# Reading a minibinder interface on ribosomal protein uS5

A glutamate sits in a loop just ahead of a helix on bacterial uS5, a protein of the small ribosomal subunit. Beside that negative charge, nonpolar side chains from the helix and neighbouring strands form a patch, which an 88-residue minibinder covered with its second and third helices.

Target sequence: MLTPKNSKERRNTSRPPRGANRQAADSKNTLTDKVVFINRCAKVVKGGRRFSFSALIVSGDRQGRVGVGFGKANEVSEAIRKATVAAHKCLLNVAITANTLPHEVVGEFGGGRVLLRPASPGTGVIAGGGVRAMMEVVGIRDVLAKSLGSSNPTNVVKATLNALTTLRKREQVDQVRGKTTPFQGFLAAG

Starting binder sequence: SHRYYERLVEAEIARAKAAWKQGKLSNDDVVVDVFLILAKYWDRLSPDKRRQLHAILARFVDIALEKGGASPEDIEAWIDALLAVLRQ

Computed backbone of the complex, before any changes:
Amino acid sequence: MLTPKNSKERRNTSRPPRGANRQAADSKNTLTDKVVFINRCAKVVKGGRRFSFSALIVSGDRQGRVGVGFGKANEVSEAIRKATVAAHKCLLNVAITANTLPHEVVGEFGGGRVLLRPASPGTGVIAGGGVRAMMEVVGIRDVLAKSLGSSNPTNVVKATLNALTTLRKREQVDQVRGKTTPFQGFLAAG
Amino acid sequence: SHRYYERLVEAEIARAKAAWKQGKLSNDDVVVDVFLILAKYWDRLSPDKRRQLHAILARFVDIALEKGGASPEDIEAWIDALLAVLRQ
């Protein structure tokens, strides 16, 4: 497995690639992609072994959208391209607040379990592998993450996605309130 | 044309290598960046270049999976092999 971990100055204020004058790293719908893994699959055919490749990609706009994509092909770059296209087609909106989570969550998928905890500004992304990639592309800068179950990277990333999709902002507090349909009758209503 | 994109990819990979040599990119970052650059423009490259580049990429994946990583020397040789194909 290539080391998909991405620890760098790329976390700076400007994530776009360097260049004289690229699309400014405004907060628009510029998608960032990260590679979680590349795997090789062997296949026995007449005349020897053939290989195919698979890739798991996470993508996001750093503004609360994140997608996960898987791709498989006989060429490594084609597997990555397919996975990237799949991730771009499946972007989900995630409730994030002030560069962190609004509340603690646990996500599960298969044997994977991931705990995500809000963190104060300046903490950074304390997470391994695929979880870190997910946080970076969704736009969470401060988070504490812990993998609690299987270390299978697909399950971990999907568990992370499940956790993110269950987040709720504070203003979504569930308040049951009847609209006063008014009646004014001598019956009490609520 | 293929040639336009082959030059574009070559320039982007060379830029990533330069940033890596200056210490601005980690070993992991430069490897990921090179894979992403190639994937982004893959369908615009000539079939002959794709065949040669894929062989180099696949060998690197094998080395990294078997050894649990790649040394800086492995990374540099890998990038230089990719650039040599793109500069043909």

Each round tested one mutation against the baseline, the best design up to that point. All structures and effects came from computed predictions, and none was measured.

## Helix 2 and a nearby loop

Round 1 tested W42F in helix 2, and the predicted strength of binding shrank sharply. Binder W42 had rested against target E75, the loop glutamate, and S77, while hydrogen bonding to E75. The variant could not be placed reliably on the target. Phenylalanine has a smaller ring and no NH donor, so it probably could not do both jobs.

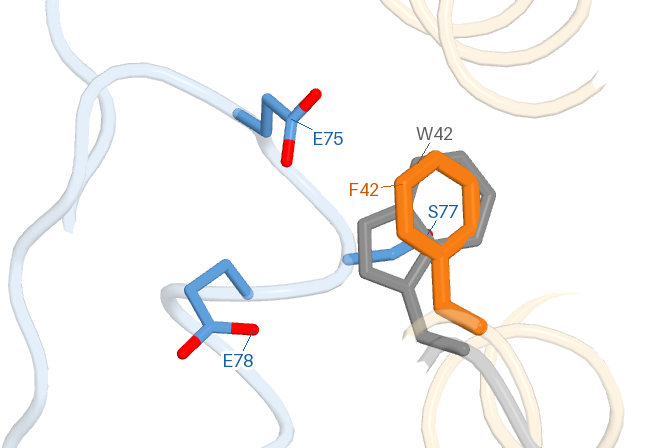
W42F beside target E75, S77 and E78, with the old side chain in gray, the new one in orange and target residues in blue. Only one of the repeated predictions is pictured each time, with dashes for its possible hydrogen bonds; a bond that most other predictions lack is treated as absent in the text.

In round 2, the computed verdict on K24L was a large loss of binding. Binder K24 lay in a loop and had no lasting contact with the target, yet the mutant had no dependable bound arrangement. The contacts did not explain this result.

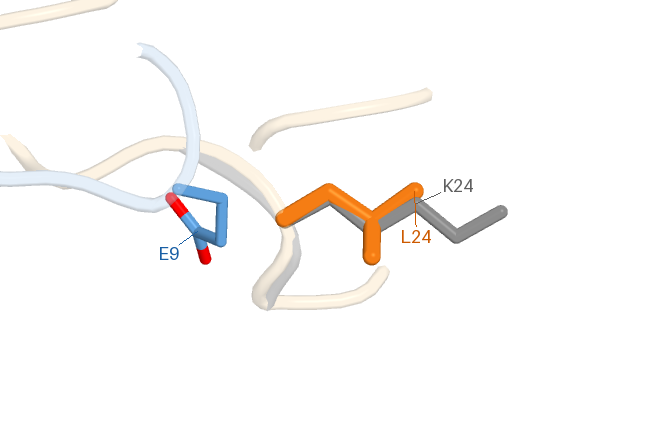
K24L shown with target E9.

Judged against the baseline, A39D in round 3 conferred greatly diminished predicted binding. The methyl group of binder A39 had sat against target I80, and with aspartate there the complex became uncertain. Pressing a carboxylate onto isoleucine would strip away its water without supplying a polar partner, a plausible cause of the loss.

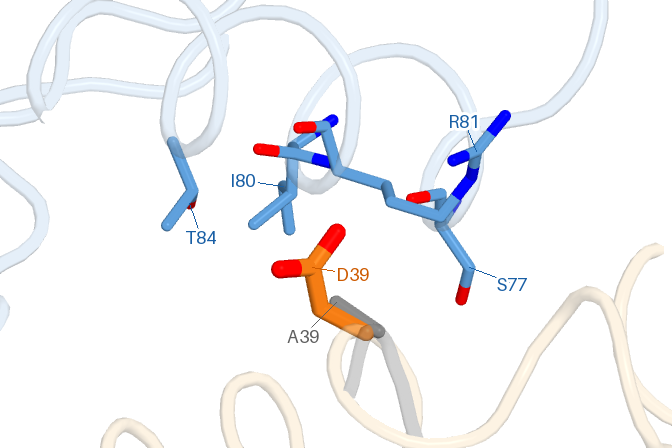
A39D with target S77, I80, R81 and T84.

The L36W mutant of round 4 was expected to bind far less avidly than the baseline. Binder L36 had leaned on target strand residues D33 and V35, whereas the variant found no convincing position. The rigid indole may have been too bulky for the space.

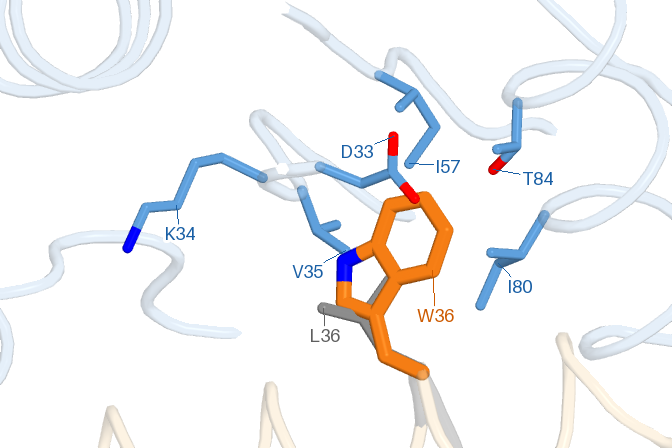
L36W with target D33, K34, V35, I57, I80 and T84.

Given F35S in round 5, the binder was predicted to bind worse. Binder F35 had reached target I38, V76 and I80, spanning the nonpolar surface from strand to helix. The variant's placement was unreliable, but a small, polar serine would presumably leave much of that surface uncovered. The starting design remained the baseline.

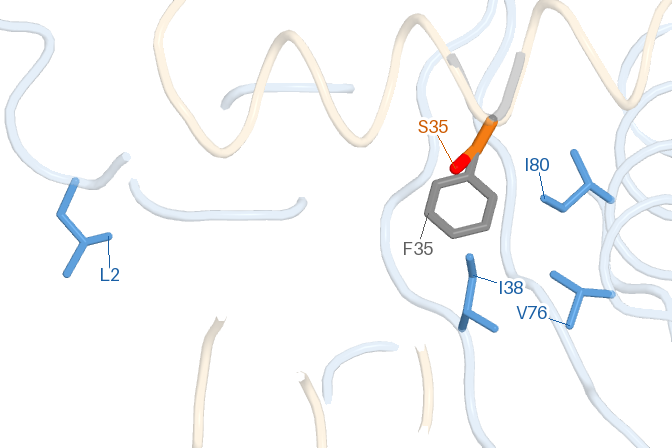
F35S with target L2, I38, V76 and I80.

Round 6 introduced L38V, and the modelled strength of binding grew greatly. Binder residue 38 only grazed target S77, both before and after, but the binder shifted on the target. A shorter side chain may have let helix 2 settle more favorably, although the direct contacts did not account for the gain. L38V was carried forward.

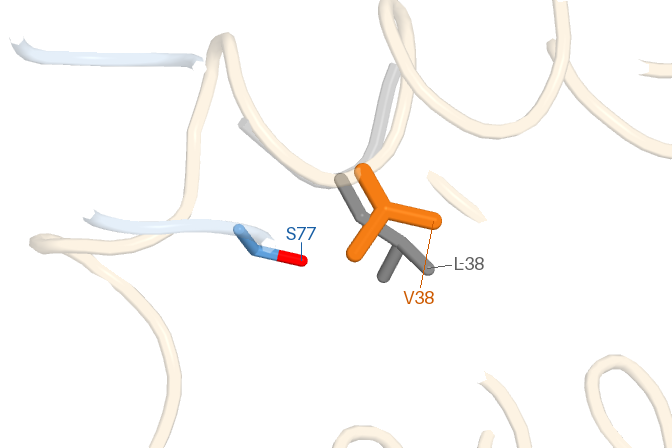
L38V beside target S77.

The prediction for F35L in round 7 was a gain in binding. Leucine kept the contacts with target I38 and I80 and gave up the one with V76. Read alongside the serine variant, this suggested that the position needed a substantial nonpolar group, but not necessarily an aromatic ring. F35L joined L38V in the baseline.

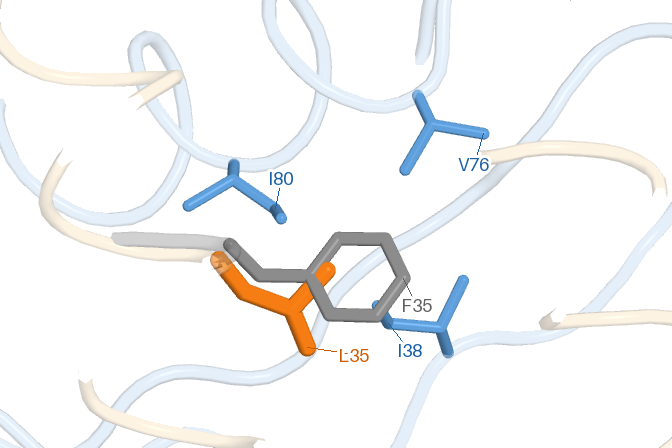
F35L with target I38, V76 and I80.

Compared with that baseline, L36F in round 8 gave much weaker computed binding. Phenylalanine retained target D33 and V35 and also reached K34, I57 and I80, but binder V32 lost its contact with target V35. Touching more residues did not help, perhaps because the ring propped its neighbour away from the strand. L36 stayed.

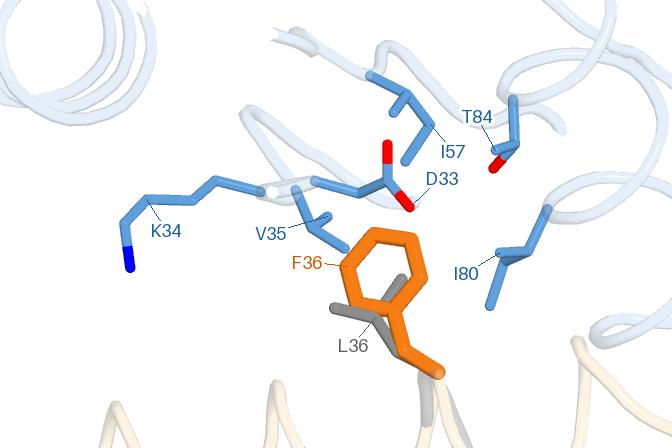
L36F with target D33, K34, V35, I57, I80 and T84.

## The polar margins of the patch

In round 9, the L65Q mutant was expected to bind about as well as the baseline. On helix 3, binder L65 had only brushed target I38, N39 and R40. Glutamine formed a hydrogen bond to target N39, and the binder moved. An exposed hydrogen bond competes with water, which may be why this one brought no net benefit. The mutation was not kept.

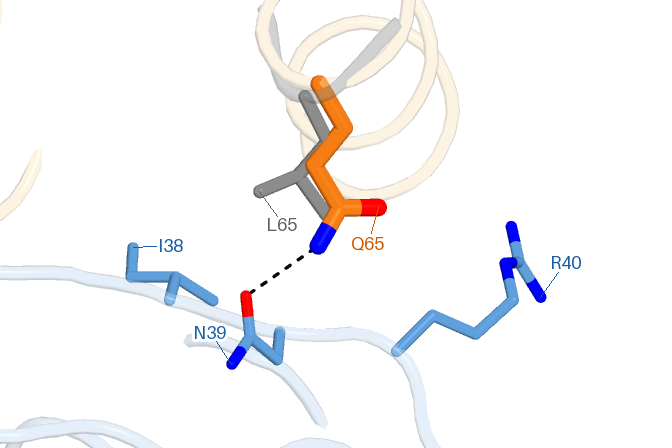
L65Q with target I38, N39 and R40.

When the updated baseline was given W42F in round 10, it was predicted to bind far worse. Tryptophan had touched target E75, S77 and E78 and hydrogen bonded to E75, whereas phenylalanine kept only S77. Binder H54 also stopped resting on target V76. These losses supported the reading of round 1, though they could not separate the value of the larger ring from that of its hydrogen bond.

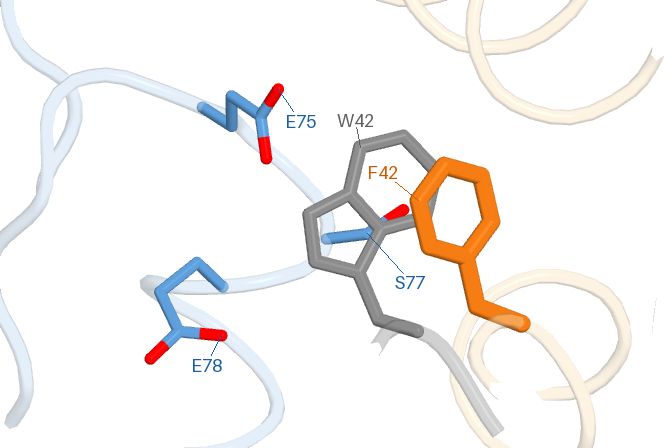
W42F with target E75, S77 and E78.

With D62Y in round 11, the computed strength of binding fell steeply. Binder D62, on helix 3, had lain against target R40 and formed a salt bridge with it. Tyrosine preserved the contact but lost the charge pairing, suggesting that the negative charge was what mattered opposite this arginine.

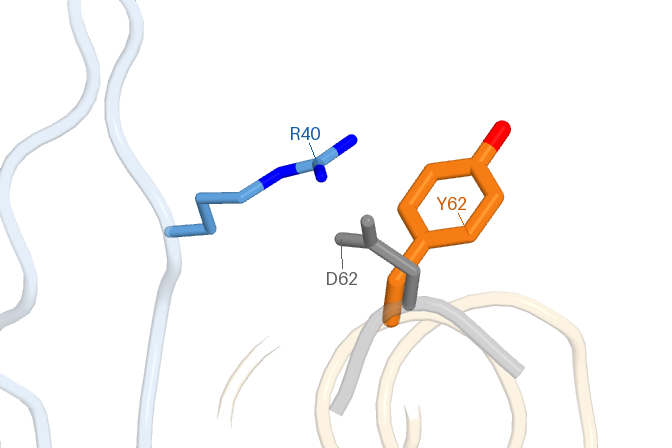
D62Y beside target R40.

Round 12 returned to helix 2 with V38I, and the predicted effect on binding was a loss. Isoleucine, like valine, scarcely met target S77, and the binder again shifted. Both residues branch at the beta carbon, so valine's advantage over isoleucine and leucine may have come from its smaller size. The contacts alone could not tell them apart. V38 was retained.

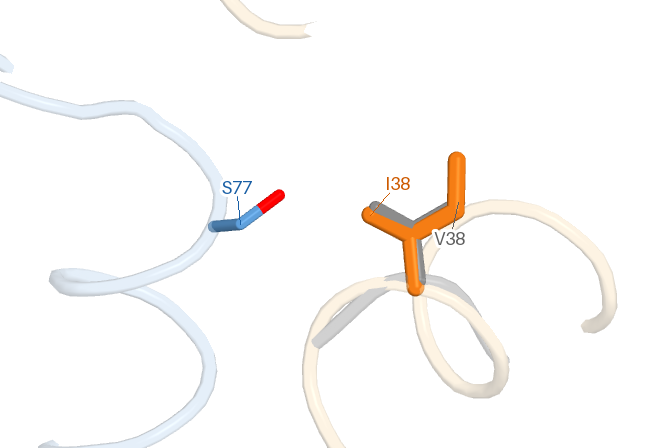
V38I beside target S77.

## Helix 3 against target F53 and the E75 loop

Relative to the baseline, H54D in round 13 reduced modelled binding. Binder H54 had nestled against target F53, E75 and V76 and hydrogen bonded to the V76 backbone. In a shifted complex, aspartate kept that bond and the E75 contact but no longer packed against F53 or V76. It also put a negative charge near target E75, a possible added cost.

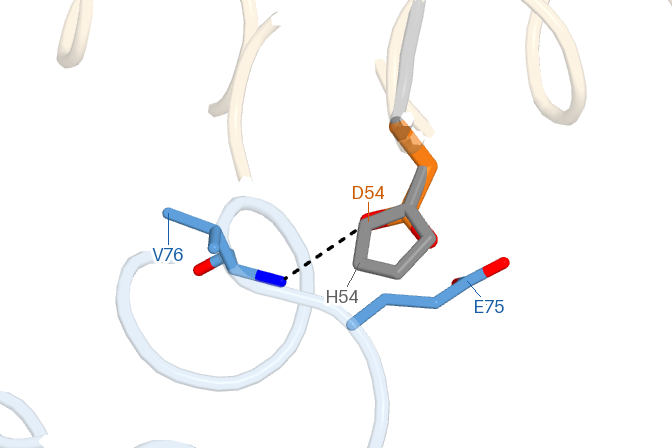
H54D with target E75 and V76.

The A58N mutant of round 14 was expected to bind much less avidly than the baseline. Binder A58 had sat against the ring of target F53, and no trustworthy complex emerged with asparagine. A larger, polar amide probably fitted poorly where the helix approached this aromatic surface.

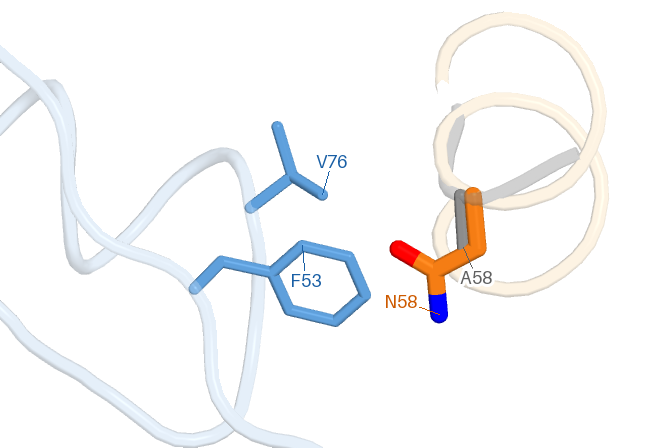
A58N with target F53 and V76.

Given H54Q in round 15, the binder was predicted to bind worse. As with aspartate, the complex shifted, keeping the target E75 contact and the V76 backbone bond while losing packing against F53 and V76. Because glutamine is neutral, repulsion could not explain both results. The missing histidine ring was the likelier common cause, and H54 stayed.

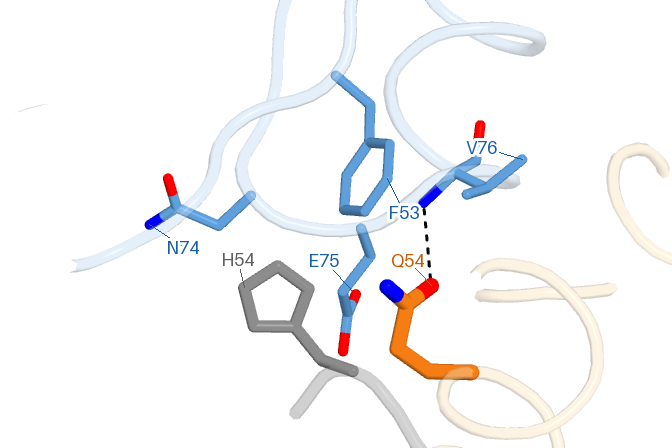
H54Q with target F53, N74, E75 and V76.

## Helix 2 along the target strand

For V32S in round 16, the predicted strength of binding grew. Binder V32 had rested on target V35, and serine instead hydrogen bonded to that residue's backbone. The binder shifted, bringing its L35 onto target V35 and its L65 onto target F37, while its D29 came near the like charge of target E136. The new bond and packing apparently outweighed any repulsion. V32S entered the baseline.

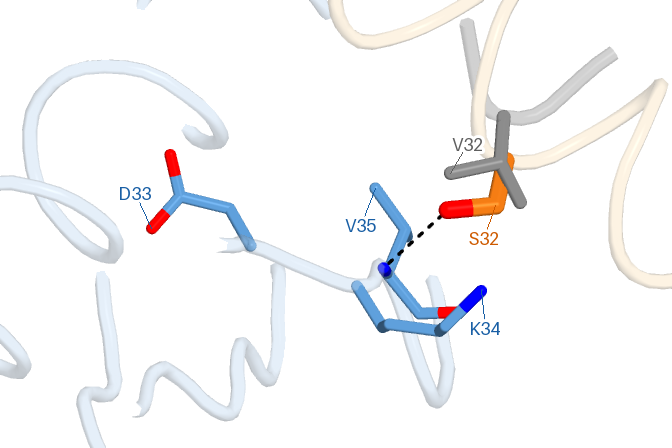
V32S with target D33, K34 and V35.

In round 17, the computed verdict on L36M was essentially no change in binding. Methionine kept leucine's contacts with target D33 and V35 and added I80. Its flexible chain seemed to fit where the aromatic rings had not, but it offered no clear advantage, so L36 remained.

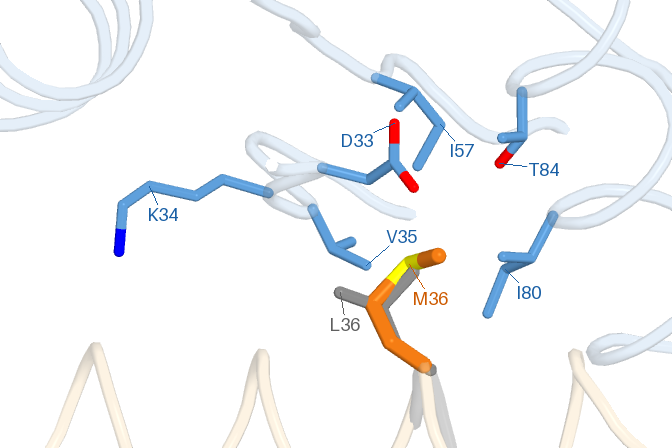
L36M with target D33, K34, V35, I57, I80 and T84.

## The whole interface

The best design of the series carried V32S/F35L/L38V. It was predicted to bind far better than the start, and its interface was modelled with confidence.

Final binder sequence: SHRYYERLVEAEIARAKAAWKQGKLSNDDVVSDVLLIVAKYWDRLSPDKRRQLHAILARFVDIALEKGGASPEDIEAWIDALLAVLRQ

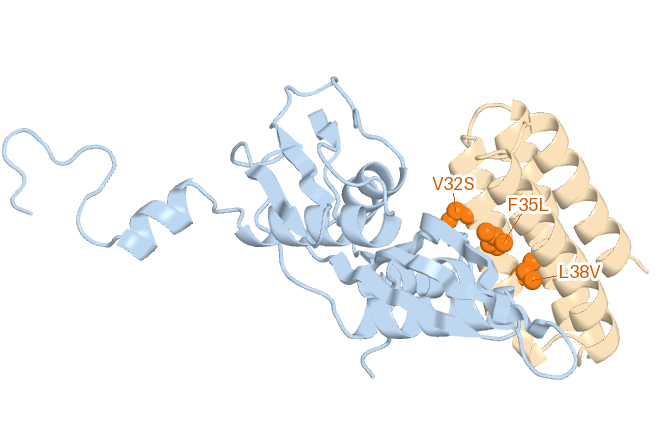
The final complex, with the target in pale blue, the binder in pale orange and the V32S/F35L/L38V side chains as orange spheres.

The predictions favored a nonpolar centre built from modestly sized side chains. On helix 2, this meant leucine at binder position 35 against target V35, I38 and I80, leucine or methionine at binder 36, and alanine at binder 39. On helix 3, alanine at 58 suited target F53. Valine was preferred at binder 38 despite its slight contact, and serine at binder 32 supplied a bond to the target backbone.

Around that centre, the predictions favored specific partners: binder W42 for target E75, binder H54 for target F53 and V76, and binder D62 for target R40. The final model also showed salt bridges from binder D29 to target K34 and from binder D43 to target R81, though neither was tested by mutation. Binder position 65 accepted either leucine or glutamine.

The changes to avoid in the binder, by these predictions, were aromatic bulk at 36, a longer side chain at 38, and polar or charged replacements at 35, 39 and 58. The models also disfavored giving up the indole at 42, the imidazole at 54 or the negative charge at 62, as well as replacing the loop residue K24 with leucine.